# Designing a minibinder against DmpM

A helix-borne glutamine stands out among the largely hydrophobic and acidic residues of this site on DmpM, the stimulatory component of phenol 2-monooxygenase from Pseudomonas sp.

Target sequence: SSLVYIAFQDNDNARYVVEAIIQDNPHAVVQHHPAMIRIEAEKRLEIRRETVEENLGRAWDVQEMLVDVITIGGNVDEDDDRFVLEWKN

Starting binder, 68 residues: QTLAEVIMSLYQKNEKDPKRQEFYVNLLKGGIKNGIFFDEEIQNVFSFFAKVGKEKALEEAKEARAAQ

Structure prediction before any mutation:
């Protein structure tokens, strides 16, 4: 499968990140489960610091989201500005 | 790539930032304590802590696992 995914604990901080993912990845599918939010997409998901900061209304470091992550699938490409999950053949 | 492997990779990428590396060590310990990691991942975390010389973290992680 060429799906990538990330799942978060369902809490207030995670919801701001989830909304940013939805905004920046229109191809993503979001699934709400008890206490968990799972996001999947074909080939690529990009989480952008700028969009999360707009939603939160404050400065935010990309690695902070990992506190709330439950599971992840794909190859990670990360820097100060974005966290990317990619499918690699 | 598992979540534990992602965190280990981020740890290694940040060798010039001890505060950030300690954040990742704490995430790995937390993953074991909170039951997030599969058994194979837990063994890989133990091996990783030994490899990078985090003996206190290794001891704490083993104690957390044994308490489960």

Every structure here is computed, and each outcome reflects a model's assessment of the interface rather than a measurement. Substitutions are always in the binder, and each variant is built on and compared with the working design, the best so far.

## The N-terminus and the target's strands

What follows from Gln1 to Met, Tyr24 to Leu and Ile42 to Val?

Prediction: Modelled binding is essentially unchanged, so the starting design stays. Met1 trades a hydrogen bond to the target's Val76 backbone for one to its Gly74 backbone, and lies against its Asn75 and Val76. Leu24 only grazes target Gln63, where tyrosine rested, so gains and losses may cancel.

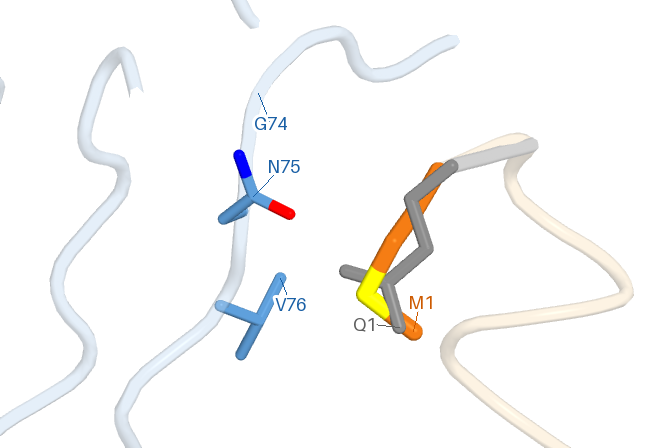
Gln1 to Met, with the old side chain gray, the new one orange, and target Gly74, Asn75 and Val76 blue. Throughout, dashed lines are the polar contacts of just the one model drawn; some don't hold up in repeat predictions, and the text doesn't count them.

How do Leu3 to Met and Ile36 to Val fare?

Prediction: The pair is predicted to boost binding greatly and enters the working design. Met3, in the first helix, keeps leucine's contacts with target Val69 and Ile72 and adds Ile70 and Thr71, plausibly because its flexible chain can follow the strand. Loop residue 36 loses a faint contact with target Ile70. Neither substitution is tested alone.

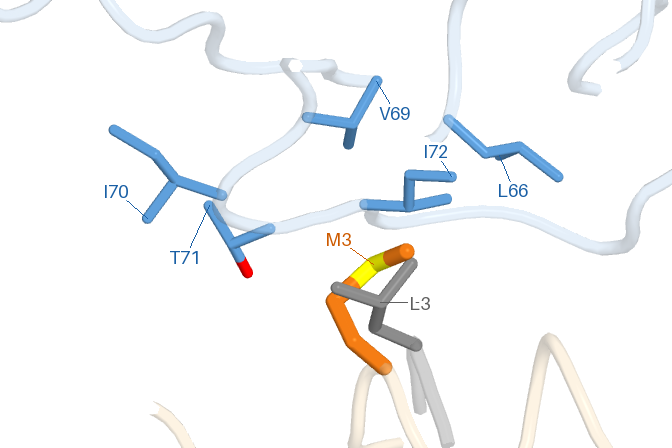
Leu3 to Met beside target Leu66 and Val69 through Ile72.

What about Met3 to Leu, Arg20 to Lys, Leu27 to Val and Val36 to Ile?

Prediction: This variant is less likely to bind, by the model, and is set aside. Leu3 gives up target Ile70 and Thr71. In the second helix, Lys20 lacks arginine's bonds to target Gln63 and Glu78, and Val27 falls short of target Val67. Blame cannot be apportioned among these losses.

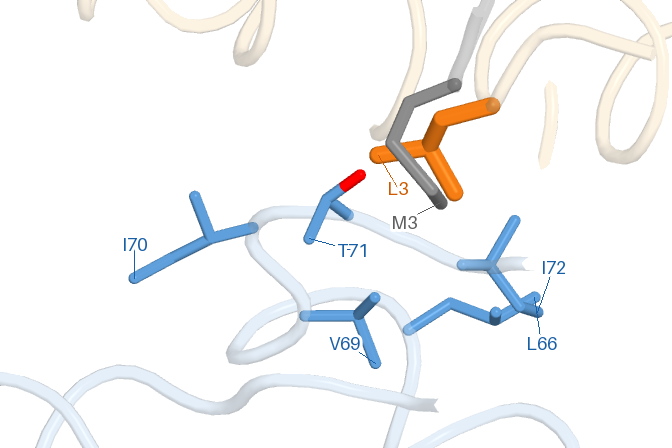
Met3 to Leu near target Val69, Ile70, Thr71 and Ile72.

Where do Met3 to Leu, Arg20 to Lys, Tyr24 to Leu and Ala67 to Lys lead?

Prediction: Predicted binding is sharply reduced, and the working design stands. Leu3 retains only target Val69, Lys20 loses the hydrogen bond to target Gln63, and Leu24 has no hydroxyl to offer target Glu78. Weakening both strand packing and polar contacts may explain the drop.

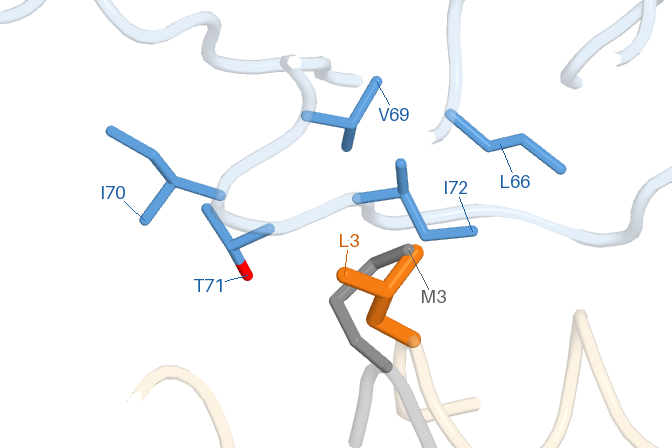
Met3 to Leu with target Leu66 and Val69 through Ile72.

## The second helix and the target's helical edge

What happens with Met3 to Leu, Gly31 to Lys, Ile42 to Thr and Arg65 to Tyr?

Prediction: Predicted binding is improved, and all four substitutions carry forward. Where glycine made no lasting contact, Lys31 hydrogen-bonds to the backbone of target Leu66, Val67 and Val69. An ammonium group suits the free carbonyls at a helix's end, making Lys31 a likely contributor, though it is not isolated. Leu3 loses target Thr71, while Thr42 and Tyr65 stay off the interface.

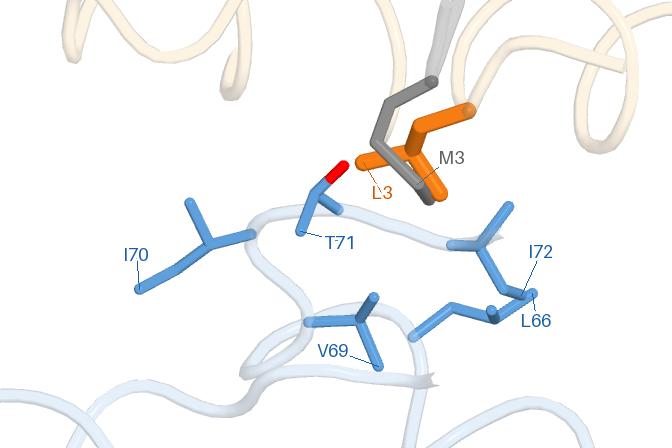
Met3 to Leu alongside target Val69, Ile70, Thr71 and Ile72.

How does the binder respond to Phe23 to Arg and Lys31 to Tyr?

Prediction: By the model, it is far less likely to bind, and neither is kept. Phe23 had rested on target Gln63 and Val67, and Lys31 had held the target's backbone. Losing these may matter, but the variant cannot be placed reliably enough to read its contacts.

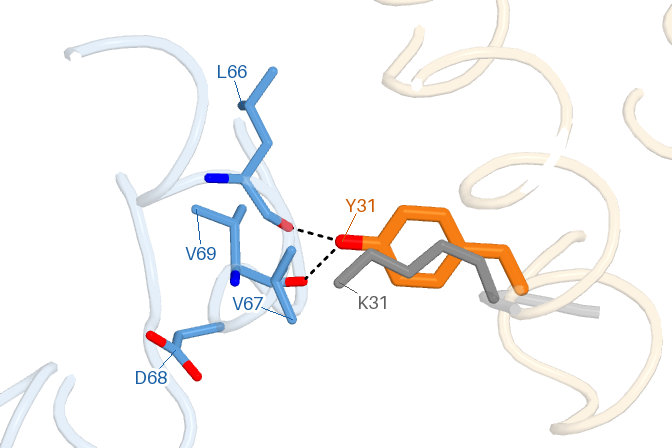
Lys31 to Tyr with target Leu66, Val67, Asp68 and Val69.

What comes of Arg20 to Lys, Tyr24 to Leu and Val36 to Ile?

Prediction: Expected binding is about the same, leaving the working design in place. Lys20 preserves the salt bridge to target Asp80 and Ile36 still meets target Ile70, although Leu24 merely brushes target Gln63. Conserving charge and hydrophobic character seems sufficient here.

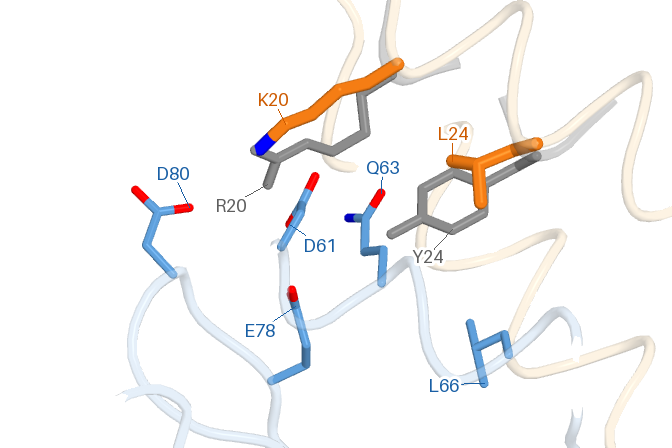
Arg20 to Lys and Tyr24 to Leu near target Gln63, Glu78 and Asp80.

What is the effect of Gln1 to Glu, Arg20 to Asn, Leu27 to Ala and Lys31 to Val?

Prediction: They are predicted to diminish binding severely and are dropped. Neutral Asn20 forfeits the salt bridge to target Asp80, small Ala27 misses target Val67, and Val31's side chain cannot hydrogen-bond. The losses probably add up.

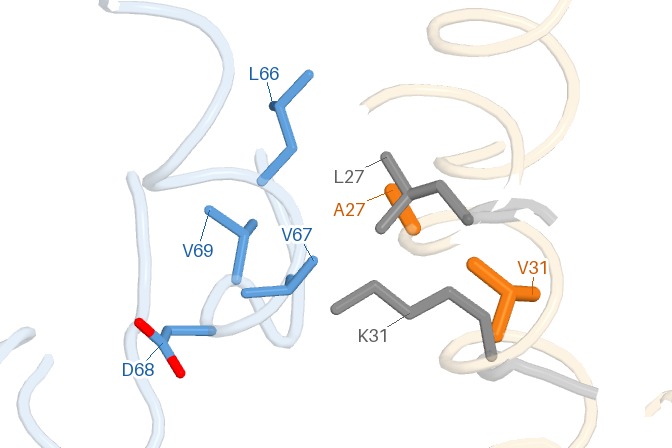
Leu27 to Ala and Lys31 to Val beside target Leu66 through Val69.

## The rim and the acidic patch

How do Gln1 to Met and Asn44 to Met compare with the working design?

Prediction: Computed binding hardly moves, and neither is adopted. Either residue at position 1 only skims target Ile72 and Gly74, and position 44, in the third helix, makes no stable contact.

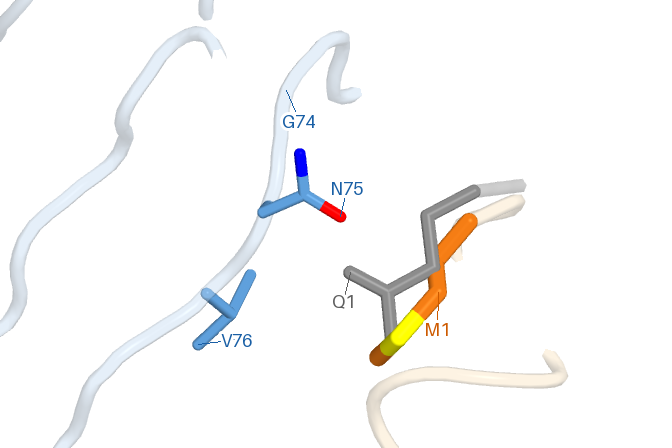
Gln1 to Met near target Gly74, Asn75 and Val76.

What if Arg20 to Lys, Tyr24 to Leu and Val36 to Ile come with Gln43 to Glu?

Prediction: Predicted binding is reduced, so the variant is discarded. The first three substitutions were neutral together, which points to Glu43. Leu3 slips off target Ile72, but position 43 has no steady partner before or after, so the contacts give no clear explanation.

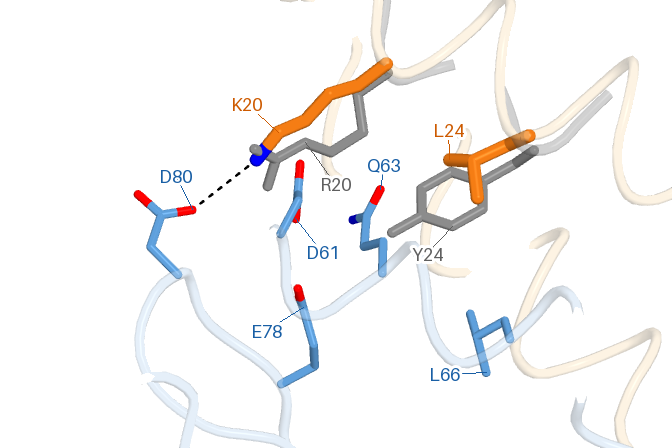
Arg20 to Lys and Tyr24 to Leu with target Asp61, Gln63 and Asp80.

What results from Leu10 to Lys and Lys31 to Tyr?

Prediction: Binding is much less likely, by the model, and the pair is rejected. Lys10, in the first helix, turns packing against target Glu78 into a salt bridge, but Tyr31 bonds only to target Leu66. The binder shifts, pulling Leu3 off target Val69 and Ile70, and Arg20 off target Asp80. A hydroxyl may be a poor stand-in for lysine's ammonium group.

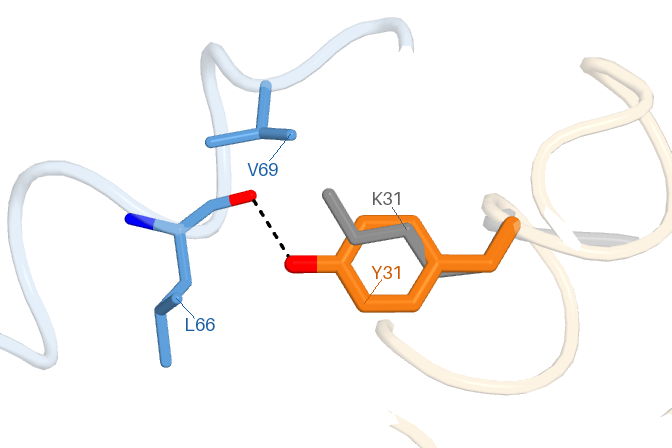
Lys31 to Tyr near target Leu66 and Val69, with the old binder overlaid on the new pose.

How about Gln1 to Met, Arg20 to Lys, Tyr24 to Leu and Leu27 to Val?

Prediction: This combination is predicted to diminish binding and is not retained. Val27 keeps target Leu66 but loses Val67, while Lys20 and Leu24 maintain their contacts. That modest difference does not establish a cause; the substitutions may be costly only together.

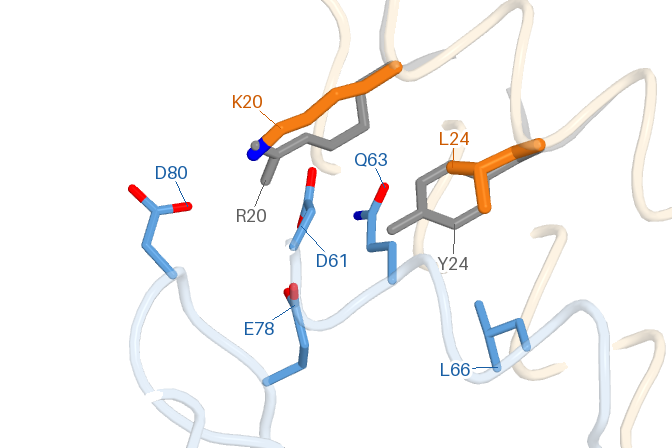
Arg20 to Lys and Tyr24 to Leu beside target Gln63, Leu66 and Asp80.

## The central face and the adjoining loop

What do Leu27 to Val, Val36 to Ile and Phe38 to Thr do?

Prediction: Predicted binding is slightly improved, and this becomes the working design. Val27 again loses target Val67, but Tyr24 now leans on target Leu66, perhaps compensating. Ile36 stays against target Ile70, and position 38 remains outside the interface. The small gain has no obvious single source.

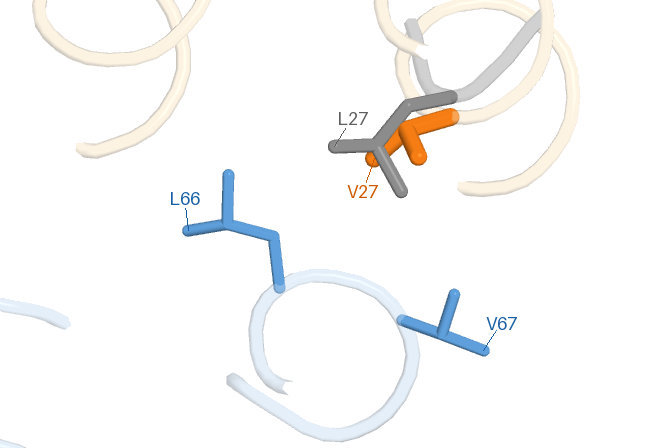
Leu27 to Val with target Leu66 and Val67.

Where do Lys19 to Glu, Glu22 to Arg, Tyr24 to Leu and Lys33 to Leu leave the binder?

Prediction: Modelled binding stays roughly level, and nothing carries forward. Positions 19, 22 and 33 have no lasting target contacts. Leu24 eases away from target Gln63 and Leu66, possibly offset by Arg20's new salt bridge to target Asp61.

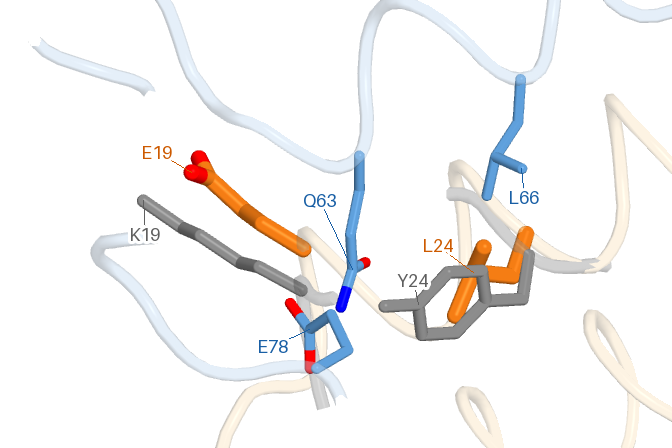
Tyr24 to Leu and Lys19 to Glu with target Gln63, Leu66 and Glu78.

What follows from Arg20 to Ser and Tyr24 to Thr?

Prediction: Predicted binding is greatly reduced, so the working design holds. Arg20's salt bridges to target Glu78 and Asp80 vanish, as does Tyr24's packing against target Leu66. Both replacements scarcely reach target Gln63, suggesting they are too short.

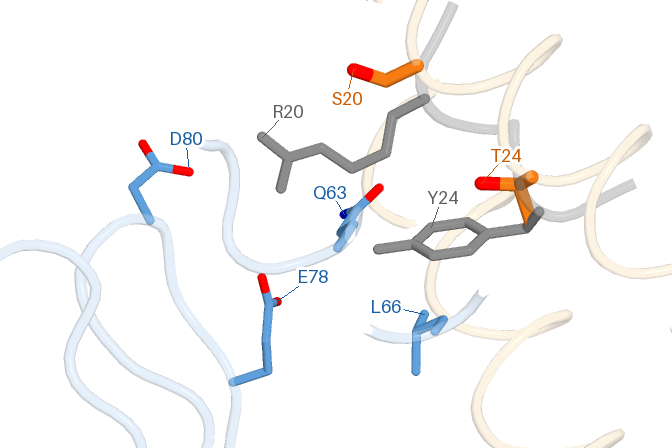
Arg20 to Ser and Tyr24 to Thr near target Gln63, Leu66, Glu78 and Asp80.

How do Leu3 to Ile, Phe23 to Ser, Val27 to Phe and Ile36 to Glu fare?

Prediction: The model finds this variant far less likely to bind, and it is set aside. Ile3 holds only target Val69, Glu36 leaves target Ile70, and Ser23 swaps aromatic packing for a hydrogen bond to target Gln63. Phe27 gains target Val67, apparently too little to replace the lost hydrophobic contact.

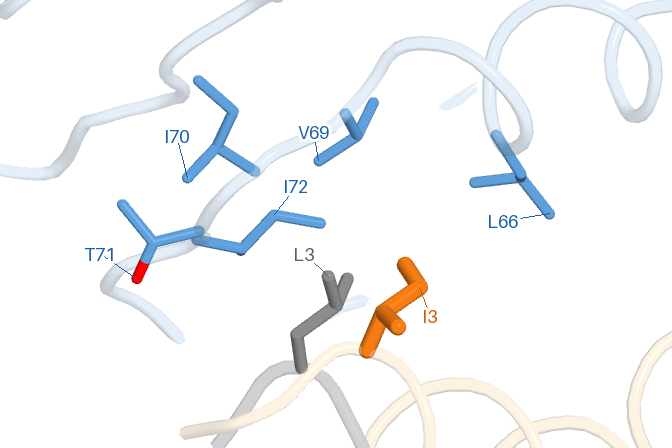
Leu3 to Ile beside target Leu66 and Val69 through Ile72.

## The whole interface

The best design overall carries Leu27 to Val, Gly31 to Lys, Phe38 to Thr, Ile42 to Thr and Arg65 to Tyr. Its predicted binding is greatly improved over the start, and its interface is modelled with confidence.

Final sequence: QTLAEVIMSLYQKNEKDPKRQEFYVNVLKGKIKNGIFTDEETQNVFSFFAKVGKEKALEEAKEAYAAQ

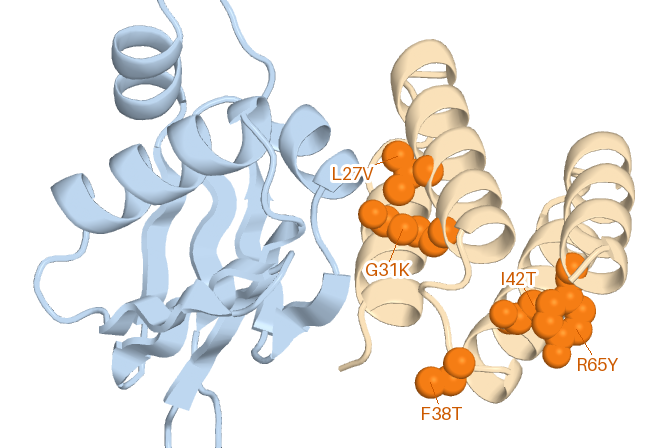
The final complex, with the target pale blue, the binder pale orange and side chains that differ from the start as orange spheres.

The predictions favor hydrophobic cover for target Val69, Ile70 and Ile72, from Met or Leu at binder position 3 and Ile or Val at 36. The binder's Val6 and Leu10 extend the packing to target Val76 and Glu78. Against target Gln63, Leu66 and Val67, they favor Phe23, Tyr24 (Leu is sometimes tolerated) and Leu or Val at 27. Long, positive side chains flank this face: Lys31 for the backbone at the end of the target's helix, and Arg20, or sometimes Lys, for target Glu78 and Asp80.

Binder position 1 appears to matter little. The choices to avoid, each disfavored only in combination with others, are short side chains at 20 and 24, Arg or Ser at 23, Ala at 27, Tyr or Val at 31, Ile at 3, Lys at 10, and Glu at 36 or 43.